Student: Which surface of the target, the alphaproteobacterial adenylate cyclase CyaB, does this nanobody cover?

Target: MAAAISTTTALQAKGMLCDPGSHFDGRYEVERKYRVHSLEPFRSKILSMGAVPFTLGNVETDIFLDQPDGRLALNDQQQVVRLMQPSGRVLWICKGPGSDRCVAMDLDGSEKTLEMLSALGFVGTGRLVKQRDIYFAGDFHITLDRLEGLGCFVEIAVMSDAADSLSYWATRIGEFANGLGLDAAQAEERSYRAMMTGKDGAGDLPQT

Starting nanobody: EVQLVESGGGLVQAGGSLRLSCVASGIITDDSRMAWYRQPPGNERDWVATIFLSNTYYADSVKGRFTVSRDNAKNTLYLQMNSLEPEDTATYYCWDYDENIWGQGTLVTVSS

Folding the sequences together gives this model.
């Protein structure tokens, strides 16, 4: 079987390397986000290291929902209905409680799910749109993100079913990022959601 | 780090009105989701009102009497409280949903 390597459209070719399995294939996620000026140097570097494209050129629209009293946020939880184009995938993603819990499932569509959530008293709490490319490099999930108004970011994550491995993977992610030329000064602790609400001339948030 | 500072609390007679303010150190936009909570003496913190974009939401106990609003140019969230009742006695807090940050609170005492 032909392997699709280093190109977006080649991933639809007849290769086992293009298996479009779930990028949320564990119950725990360790993730670090880095602000960058441009994505192309990092794309070139991970490809030269043999990273395998998973999804390229998707625009992700995240619809965040909580109850009016913010009950999920107060419990350190989050839920998102994510629409992806052009792939057509729809995900329901639930994070928390705790910083590492992340469970998702594919949906047949978003409309009925949003209606059901509304009937249960959930309301929209935000919307986020980003262009996202996802690569795999061994255990690492590498995302290259572009957000209008916020700029470019690289995220490095590992999914695991072993809660006691998370500290190990946090260290490994830091080492991997350093190998890409990403350092602590570029680390971004805020979620994209938080950056969007405080972005315009706010005093800088404390750095890590 | 965003910081929130409430003011405008005090002693008021039943049936009276107060306006609380919450000044944020960061910039507030229409995309900011902000809320008021209150903690009656000896009780847990209760949700009061939320504002996000052009939408406002209220707990049933205050609906029709309280109005949440904001002035983005002043980075300030407001709570207008009318027809106050002794049961409204509490320390009132503002809350930034996205940062999960609370102010230090302002005490409102409603006397009968």
């Amino acid at each position: 079987m032909a392997a699709a390597i280093s190109t977006t459209t080649a991933l639809q070719a007849k290769g086992m390397l293009c298996d479009p399995g779930s990028h949320f294939d564990g119950r725990y996620e360790v993730e670090r986000k880095y602000r960058v000026h441009s994505l192309e140097p990092f794309r070139s570097k991970i490809l030269s290291m043999g990273a395998v494209p998973f999804t390229l050129g998707n625009v992700e629209t995240d619809i965040f929902l909580d109850q009016p009293d913010g009950r999920l946020a107060l419990n350190d939880q989050q839920q998102v209905v994510r629409l992806m184009q052009p792939s057509g995938r729809v995900l329901w993603i639930c994070k928390g409680p705790g910083s590492d819990r992340c469970v998702a499932m594919d949906l047949d569509g978003s409309e009925k799910t949003l209606e059901m959530l509304s009937a249960l008293g959930f309301v929209g709490t935000g919307r986020l749109v980003k262009q996202r490319d996802i690569y795999f490099a061994g255990d690492f999930h590498i995302t290259l993100d572009r957000l209008e108004g916020l700029g470019c970011f690289v995220e490095i994550a590992v999914m695991s079913d072993a809660a006691d491995s998370l500290s190990y993977w946090a260290t490994r992610i830091g080492e991997f990022a350093n190998g890409l030329g990403l350092d602590a000064a570029q680390a971004e602790e805020r979620s994209y959601r938080a950056m969007m609400t405080g972005k315009d001339g706010a005093g800088d948030l404390p750095q890590t | 780090e965003v910081q929130l500072v409430e003011s405008g609390g005090g002693l008021v007679q039943a049936g009276g009105s107060l306006r609380l303010s919450c000044v944020a150190s960061g910039i507030i936009t229409d995309d900011s989701r902000m809320a008021w909570y209150r903690q009656p003496p000896g009780n847990e913190r209760d949700w009061v009102a939320t504002i996000f974009l052009s939408n406002t939401y209220y707990a049933d106990s205050v609906k029709g009497r309280f109005t949440v609003s904001r002035d983005n140019a002043k980075n300030t969230l407001y709570l207008q409280m009318n027809s106050l009742e002794p049961e409204d006695t509490a320390t009132y807090y503002c809350w930034d949903y996205d940062e999960n940050i609370w102010g230090q609170g302002t005490l409102v005492t409603v006397s009968s």

Tutor: Numbering each chain sequentially, it covers the target's Asp66 to Gly70, helical Ala73 and Leu74, a strand around Thr125, and a helix bearing Arg193 and Thr197. Structures and binding changes here are all computed, not measured. Each design edits the template, our best binder so far.

Student: Would you expect Tyr97Lys/Glu99Asp to help it engage the target?

Tutor: No, it should hinder engagement greatly. In CDR3, Tyr97 hydrogen-bonds to the target's Asp66 and lies against Gly70, Ala73 and Thr125, while Glu99 only grazes Ala194. The variant has no reliable pose, leaving the cause unclear.

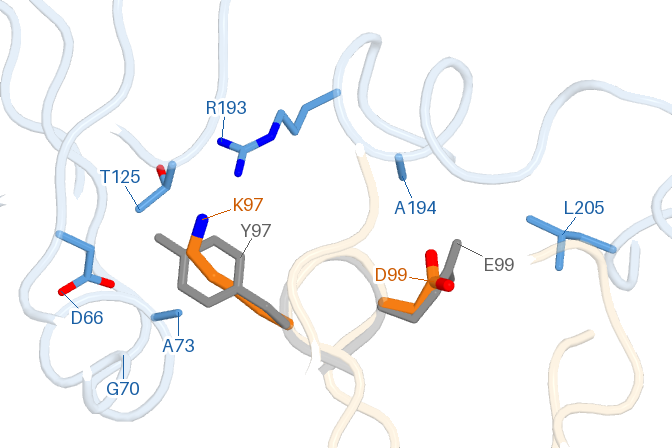
Tyr97Lys/Glu99Asp overlaid on the template's pose near Asp66 and Ala194, with old side chains gray, new ones orange and target residues blue. These views use one predicted model apiece and draw its polar contacts as dashes; the text counts only contacts that most of the models share.

Student: Would Phe52Tyr/Trp95Leu hurt its grip?

Tutor: Yes, predicted binding weakens sharply. Phe52 in CDR2 rests on the target's Thr125, and Trp95 in CDR3 covers Gly70, Ala73 and Leu74. No convincing pose emerges; leucine may be too small for that patch.

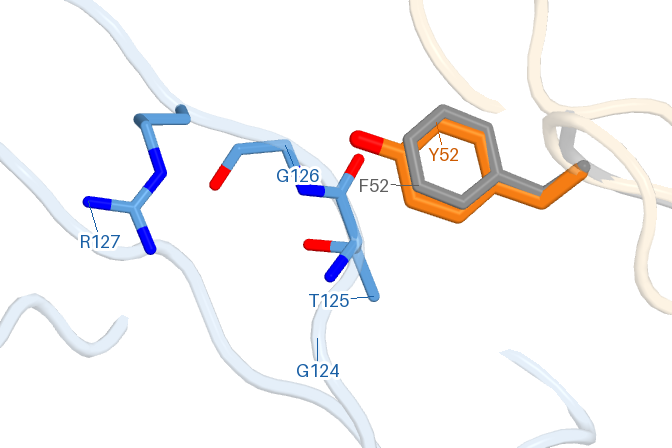
Phe52Tyr overlaid on the template's pose beside target Gly124 to Arg127.

Student: Does Tyr97Asp/Asp98Gly push affinity up or down?

Tutor: Down, in the prediction, with placement uncertain. Glycine cannot keep Asp98's salt bridge to the target's Arg193, and aspartate at 97 may repel the target's Asp66.

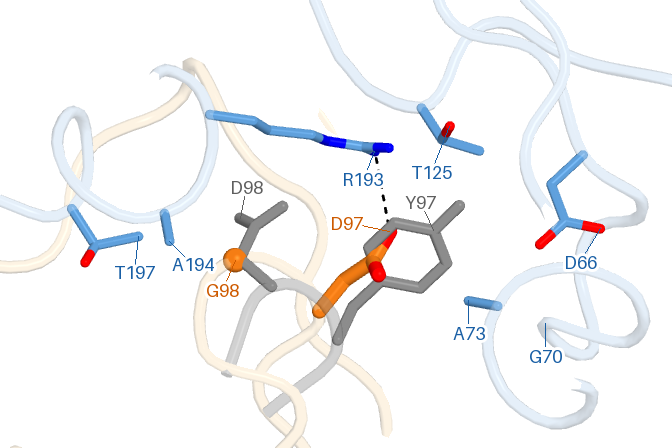
Tyr97Asp/Asp98Gly near target Asp66 and Arg193.

Student: Characterise the effect of Tyr57Leu/Glu99Ile.

Tutor: Very unfavourable: modelled binding suffers, and the pose is unresolved. Tyr57 in CDR2 spans the target's Pro68 and Val123. Leucine may cover that nonpolar pair poorly, though isoleucine could also contribute.

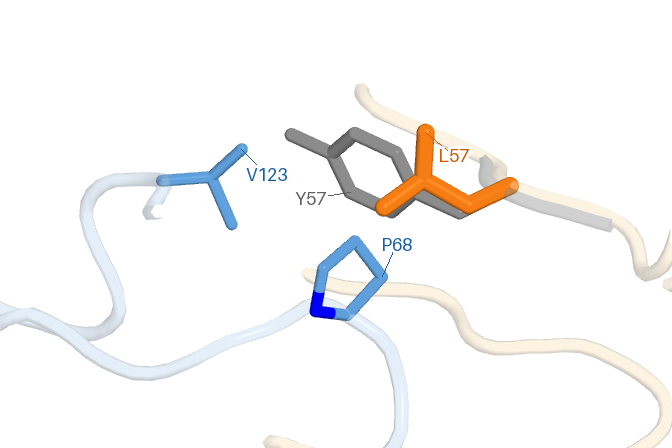
Tyr57Leu overlaid on the template's pose beside target Pro68 and Val123.

Student: Should Arg33Tyr/Glu99Asp help?

Tutor: Yes, it should help, and this becomes the template. In CDR1, Arg33 hydrogen-bonds to the target's Gln67 and Pro68 backbone. Tyr33 keeps the Pro68 bond and the Thr125 contact, perhaps fitting better as a rigid, uncharged ring. Asp99 merely brushes the target's Ala194 and Lys199, while the binder's Tyr97 gains contact with Arg193. Neither edit can take sole credit.

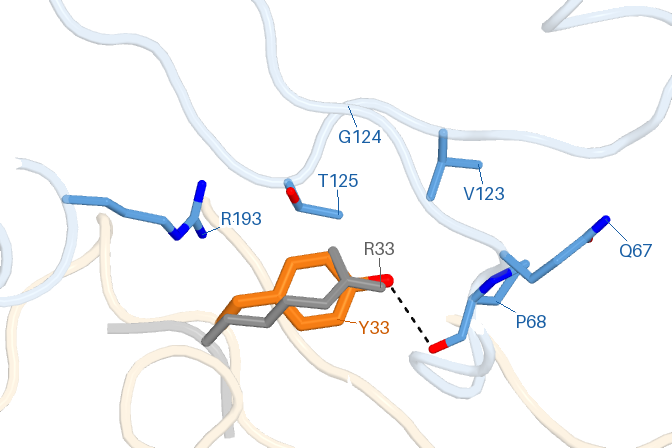
Arg33Tyr beside target Gln67, Pro68 and Thr125.

Student: Would Asp31Ala/Tyr57Thr hurt?

Tutor: Yes, it is predicted to weaken binding. In CDR1, Asp31 has no steady contact, and alanine only skims the target's Thr197. The shorter Thr57 reaches Pro68 but loses Val123. The binder's Asp96 also loses a salt bridge to Lys199, which may add to the cost.

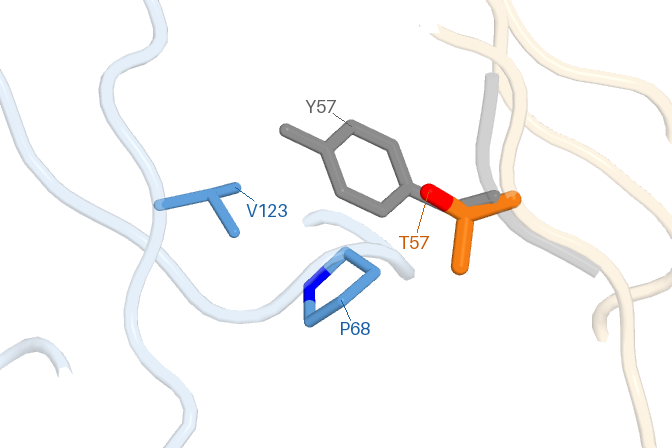
Tyr57Thr beside target Pro68 and Val123.

Student: I'd welcome your opinion on whether Phe52Tyr/Asp98Asn moves affinity up or down.

Tutor: Neither direction, the prediction suggests, so the template stays. Tyr52 keeps the ring against the target's Gly124 to Gly126 and adds a hydrogen bond to Gly126's backbone. Neutral Asn98 still touches Arg193 but gives up the salt bridge and the Thr197 contact. Gains and losses may cancel.

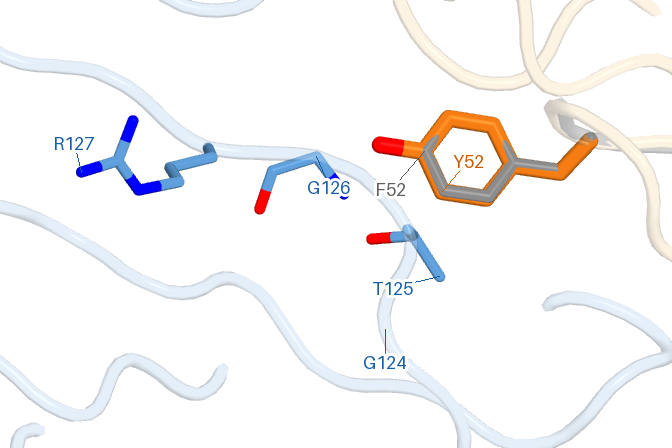
Phe52Tyr near target Gly124 to Arg127, with the template overlaid on the new pose.

Student: Characterise Tyr33Leu/Tyr57Glu.

Tutor: Strongly unfavourable: predicted binding suffers, with no dependable pose. Both rings flanking the target's Pro68 disappear. Leucine's side chain cannot hydrogen-bond to its backbone, and glutamate probably suits the nonpolar Pro68 and Val123 poorly.

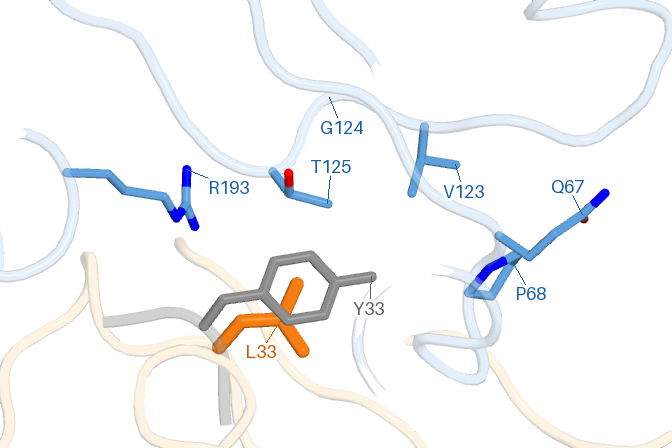
Tyr33Leu near target Gln67, Pro68 and Thr125.

Student: Would you expect Phe52Tyr/Asn100Thr to help?

Tutor: No, predicted engagement seems unaffected, and the template stands. Tyr52 again bonds to the target's Gly126 backbone. In CDR3, Asn100 grazes the target's Ala73 and Leu74, and threonine only Ala73. An extra hydrogen bond need not pay, perhaps because it replaces bonds to water.

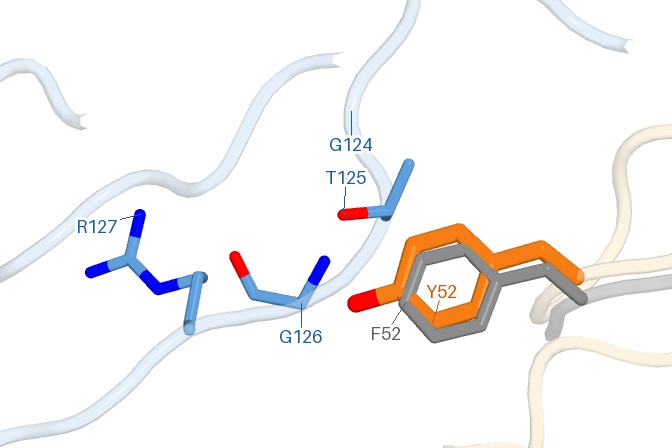
Phe52Tyr beside target Gly124 to Arg127.

Student: Would Phe52Leu/Tyr97Leu loosen the grip?

Tutor: Yes, severely in the model, which finds no trustworthy pose. Branched leucine may fit the target's glycine-flanked Thr125 less well than a flat ring, and Leu97 cannot make tyrosine's hydrogen bond to Asp66.

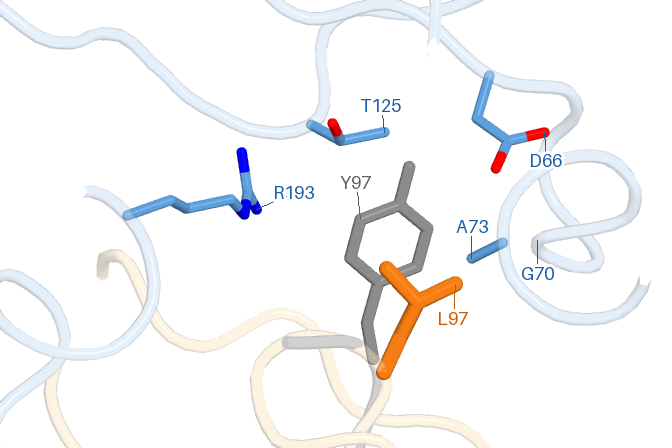
Tyr97Leu overlaid on the template's pose near target Asp66, Ala73 and Thr125.

Student: Does Ser32Asn/Tyr97Lys send affinity up or down?

Tutor: Up, by prediction, making this the template. In CDR1, Ser32 has no steady partner, whereas Asn32 hydrogen-bonds to the target's Thr197 backbone. Lys97 gives up the Asp66 bond but lies against Ala73 and hydrogen-bonds to Thr125. The binder's Asp31 gains a salt bridge and a backbone hydrogen bond to Arg193. Lys97 also appears in an earlier design that fares poorly, so its value probably depends on its neighbours, now including Asn32 and Tyr33.

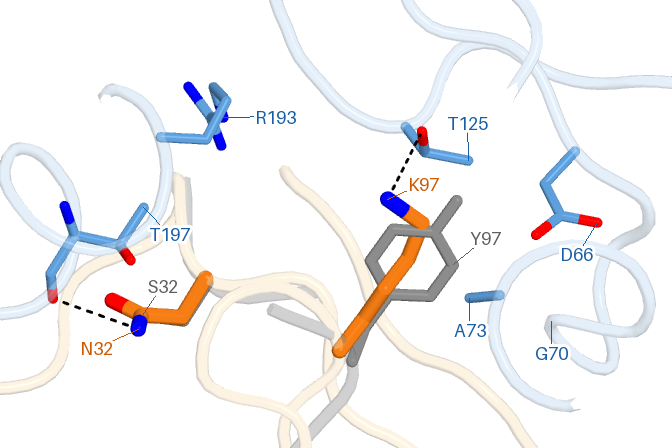
Ser32Asn/Tyr97Lys near target Ala73, Thr125 and Thr197.

Student: How would you characterise Phe52Met/Tyr57Gly?

Tutor: Very unfavourable: computed binding suffers, and no pose is credible. Glycine leaves no side chain for the target's Pro68 and Val123, while flexible methionine replaces the ring on Gly124 to Gly126.

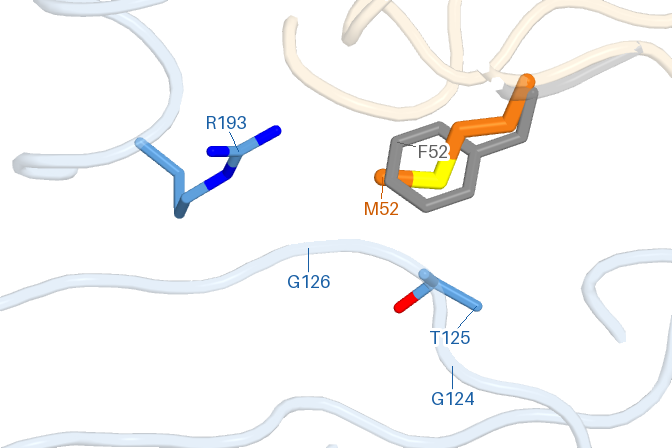
Phe52Met overlaid on the template's pose near target Gly124 to Gly126.

Student: Should Ile27Phe/Asp98Thr aid engagement?

Tutor: No, it should hinder it greatly. Ile27 in CDR1 only skims the target's Thr197 and Lys199, and threonine cannot form Asp98's salt bridge to Arg193. With the pose uncertain, lost charge and added bulk both remain suspects.

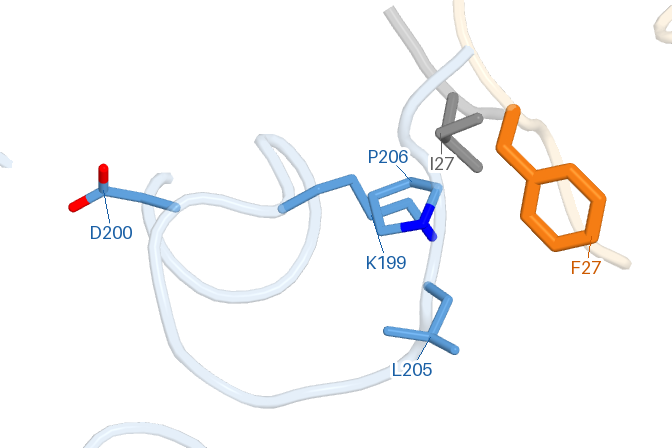
Ile27Phe near target Lys199, Asp200, Leu205 and Pro206.

Student: Would Phe52Pro/Asp98Glu hurt?

Tutor: Yes, predicted binding weakens greatly, without a settled pose. Glutamate keeps the charge that pairs with the target's Arg193, though with longer reach. Proline removes the ring covering Thr125 and may distort CDR2.

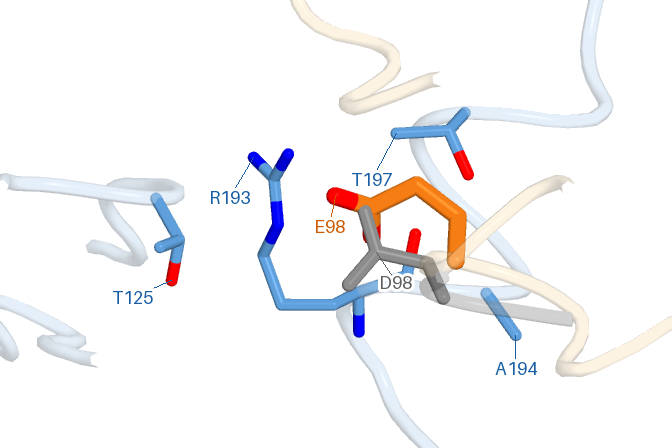
Asp98Glu overlaid on the template's pose near target Arg193 and Thr197.

Student: Is affinity up or down with Tyr33Gln/Phe52Tyr?

Tutor: Far down, the model suggests, with no reliable placement. In this template, Tyr33 bonds to the target's Gln67 and Pro68 backbone and leans on Thr125. Since Tyr52 seems tolerated in some earlier designs, I suspect glutamine, which can hydrogen-bond but lacks the ring.

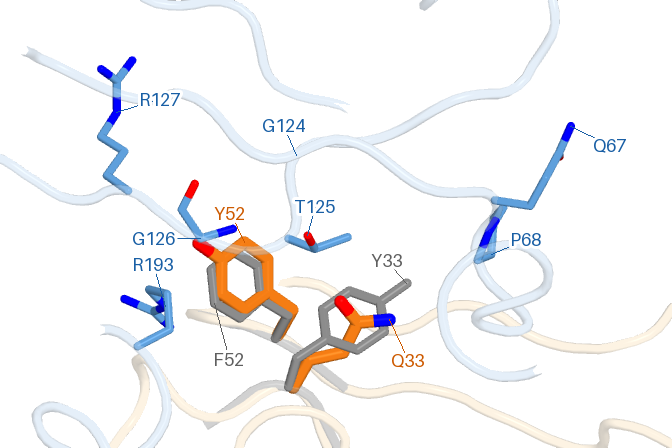
Tyr33Gln/Phe52Tyr overlaid on the template's pose near target Pro68 and Thr125.

Student: Characterise Phe52Tyr/Asp98Pro.

Tutor: Strongly unfavourable: predicted binding suffers, and the pose is doubtful. Proline is the likelier cause, since it removes the charge facing the target's Arg193 and constrains CDR3's backbone.

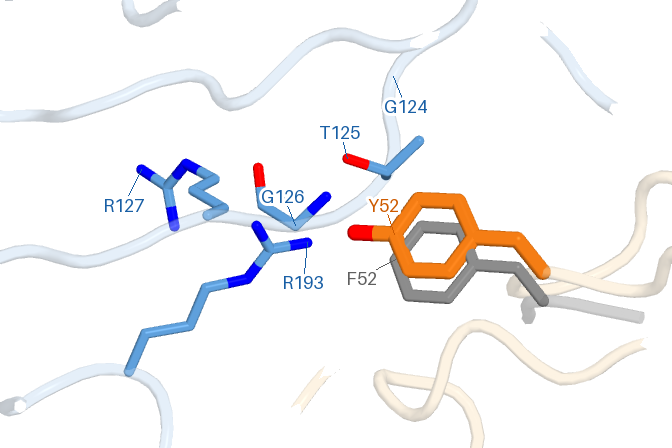
Phe52Tyr near target Gly124 to Arg127 and Arg193.

Student: Would you expect Tyr33Leu/Thr50Trp to help?

Tutor: No, it should be a major hindrance, and no clear pose emerges. Tyr33 and CDR2's Thr50 both hydrogen-bond to the target's Pro68 backbone. Leucine lacks a hydroxyl, and tryptophan may crowd that loop.

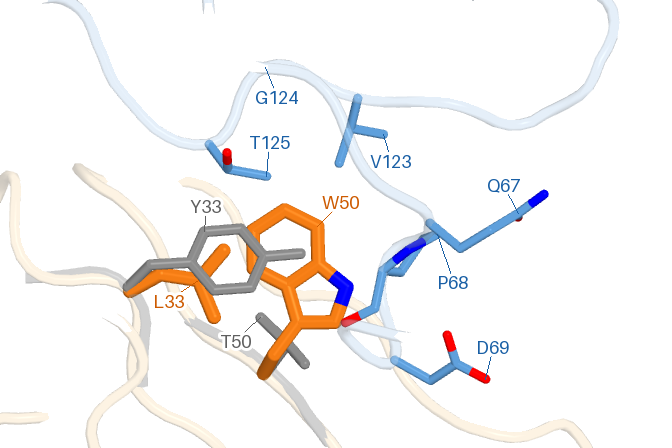
Tyr33Leu/Thr50Trp overlaid on the template's pose near target Gln67 to Asp69.

Student: Would Phe52Met/Lys97Arg hurt the grip?

Tutor: Yes, modelled binding weakens sharply. Met52 loses the target's Gly126. Arg97 gains a salt bridge to Asp66, but loses Thr125 and sits near the similarly charged Arg193. The pose shifts, and the binder's Asp31 and Asn32 lose their bonds to Arg193 and Thr197. These losses apparently outweigh the new contacts.

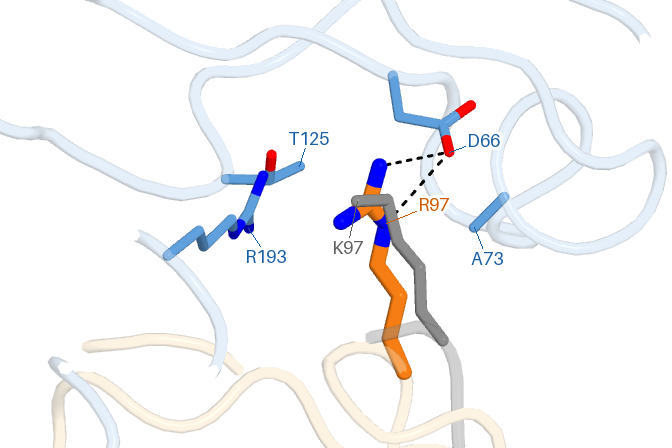
Lys97Arg near target Asp66, Ala73, Thr125 and Arg193.

Student: Which design comes out best?

Tutor: The one carrying Ser32Asn/Arg33Tyr/Tyr97Lys/Glu99Asp, predicted to bind far better than the start, with a confidently modelled interface.

Its sequence: EVQLVESGGGLVQAGGSLRLSCVASGIITDDNYMAWYRQPPGNERDWVATIFLSNTYYADSVKGRFTVSRDNAKNTLYLQMNSLEPEDTATYYCWDKDDNIWGQGTLVTVSS

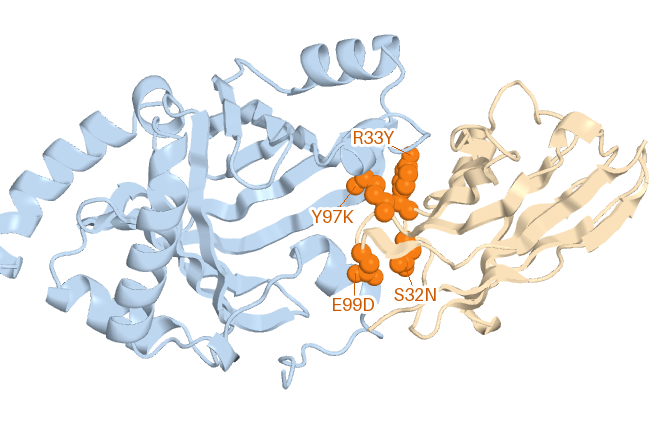
The final complex, target pale blue and binder pale orange, with side chains that differ from the start as orange spheres.

Student: So what does this target want from a binder?

Tutor: The predictions favour rings and hydroxyls around the target's Pro68 loop: the binder's Tyr33 and Thr50 bond to its backbone, Tyr57 bridges Pro68 and Val123, and framework Tyr37 and Trp47 meet Asp69. They favour phenylalanine, or possibly tyrosine, at binder position 52 over the Thr125 strand, and Trp95 over Ala73 and Leu74.

Toward the target's Arg193 helix, they favour Asp31, Asp98 and the hydrogen-bonding Asn32, with Lys97 reaching Thr125 in that setting. Asn98 seems tolerable in an earlier template, and binder positions 99 and 100 look peripheral.

Because the edits come in pairs, individual blame is tentative, but the predictions argue against losing the rings at 33, 52, 57 or 95, proline at 52 or 98, bulk at 50, and aspartate, leucine or arginine at 97.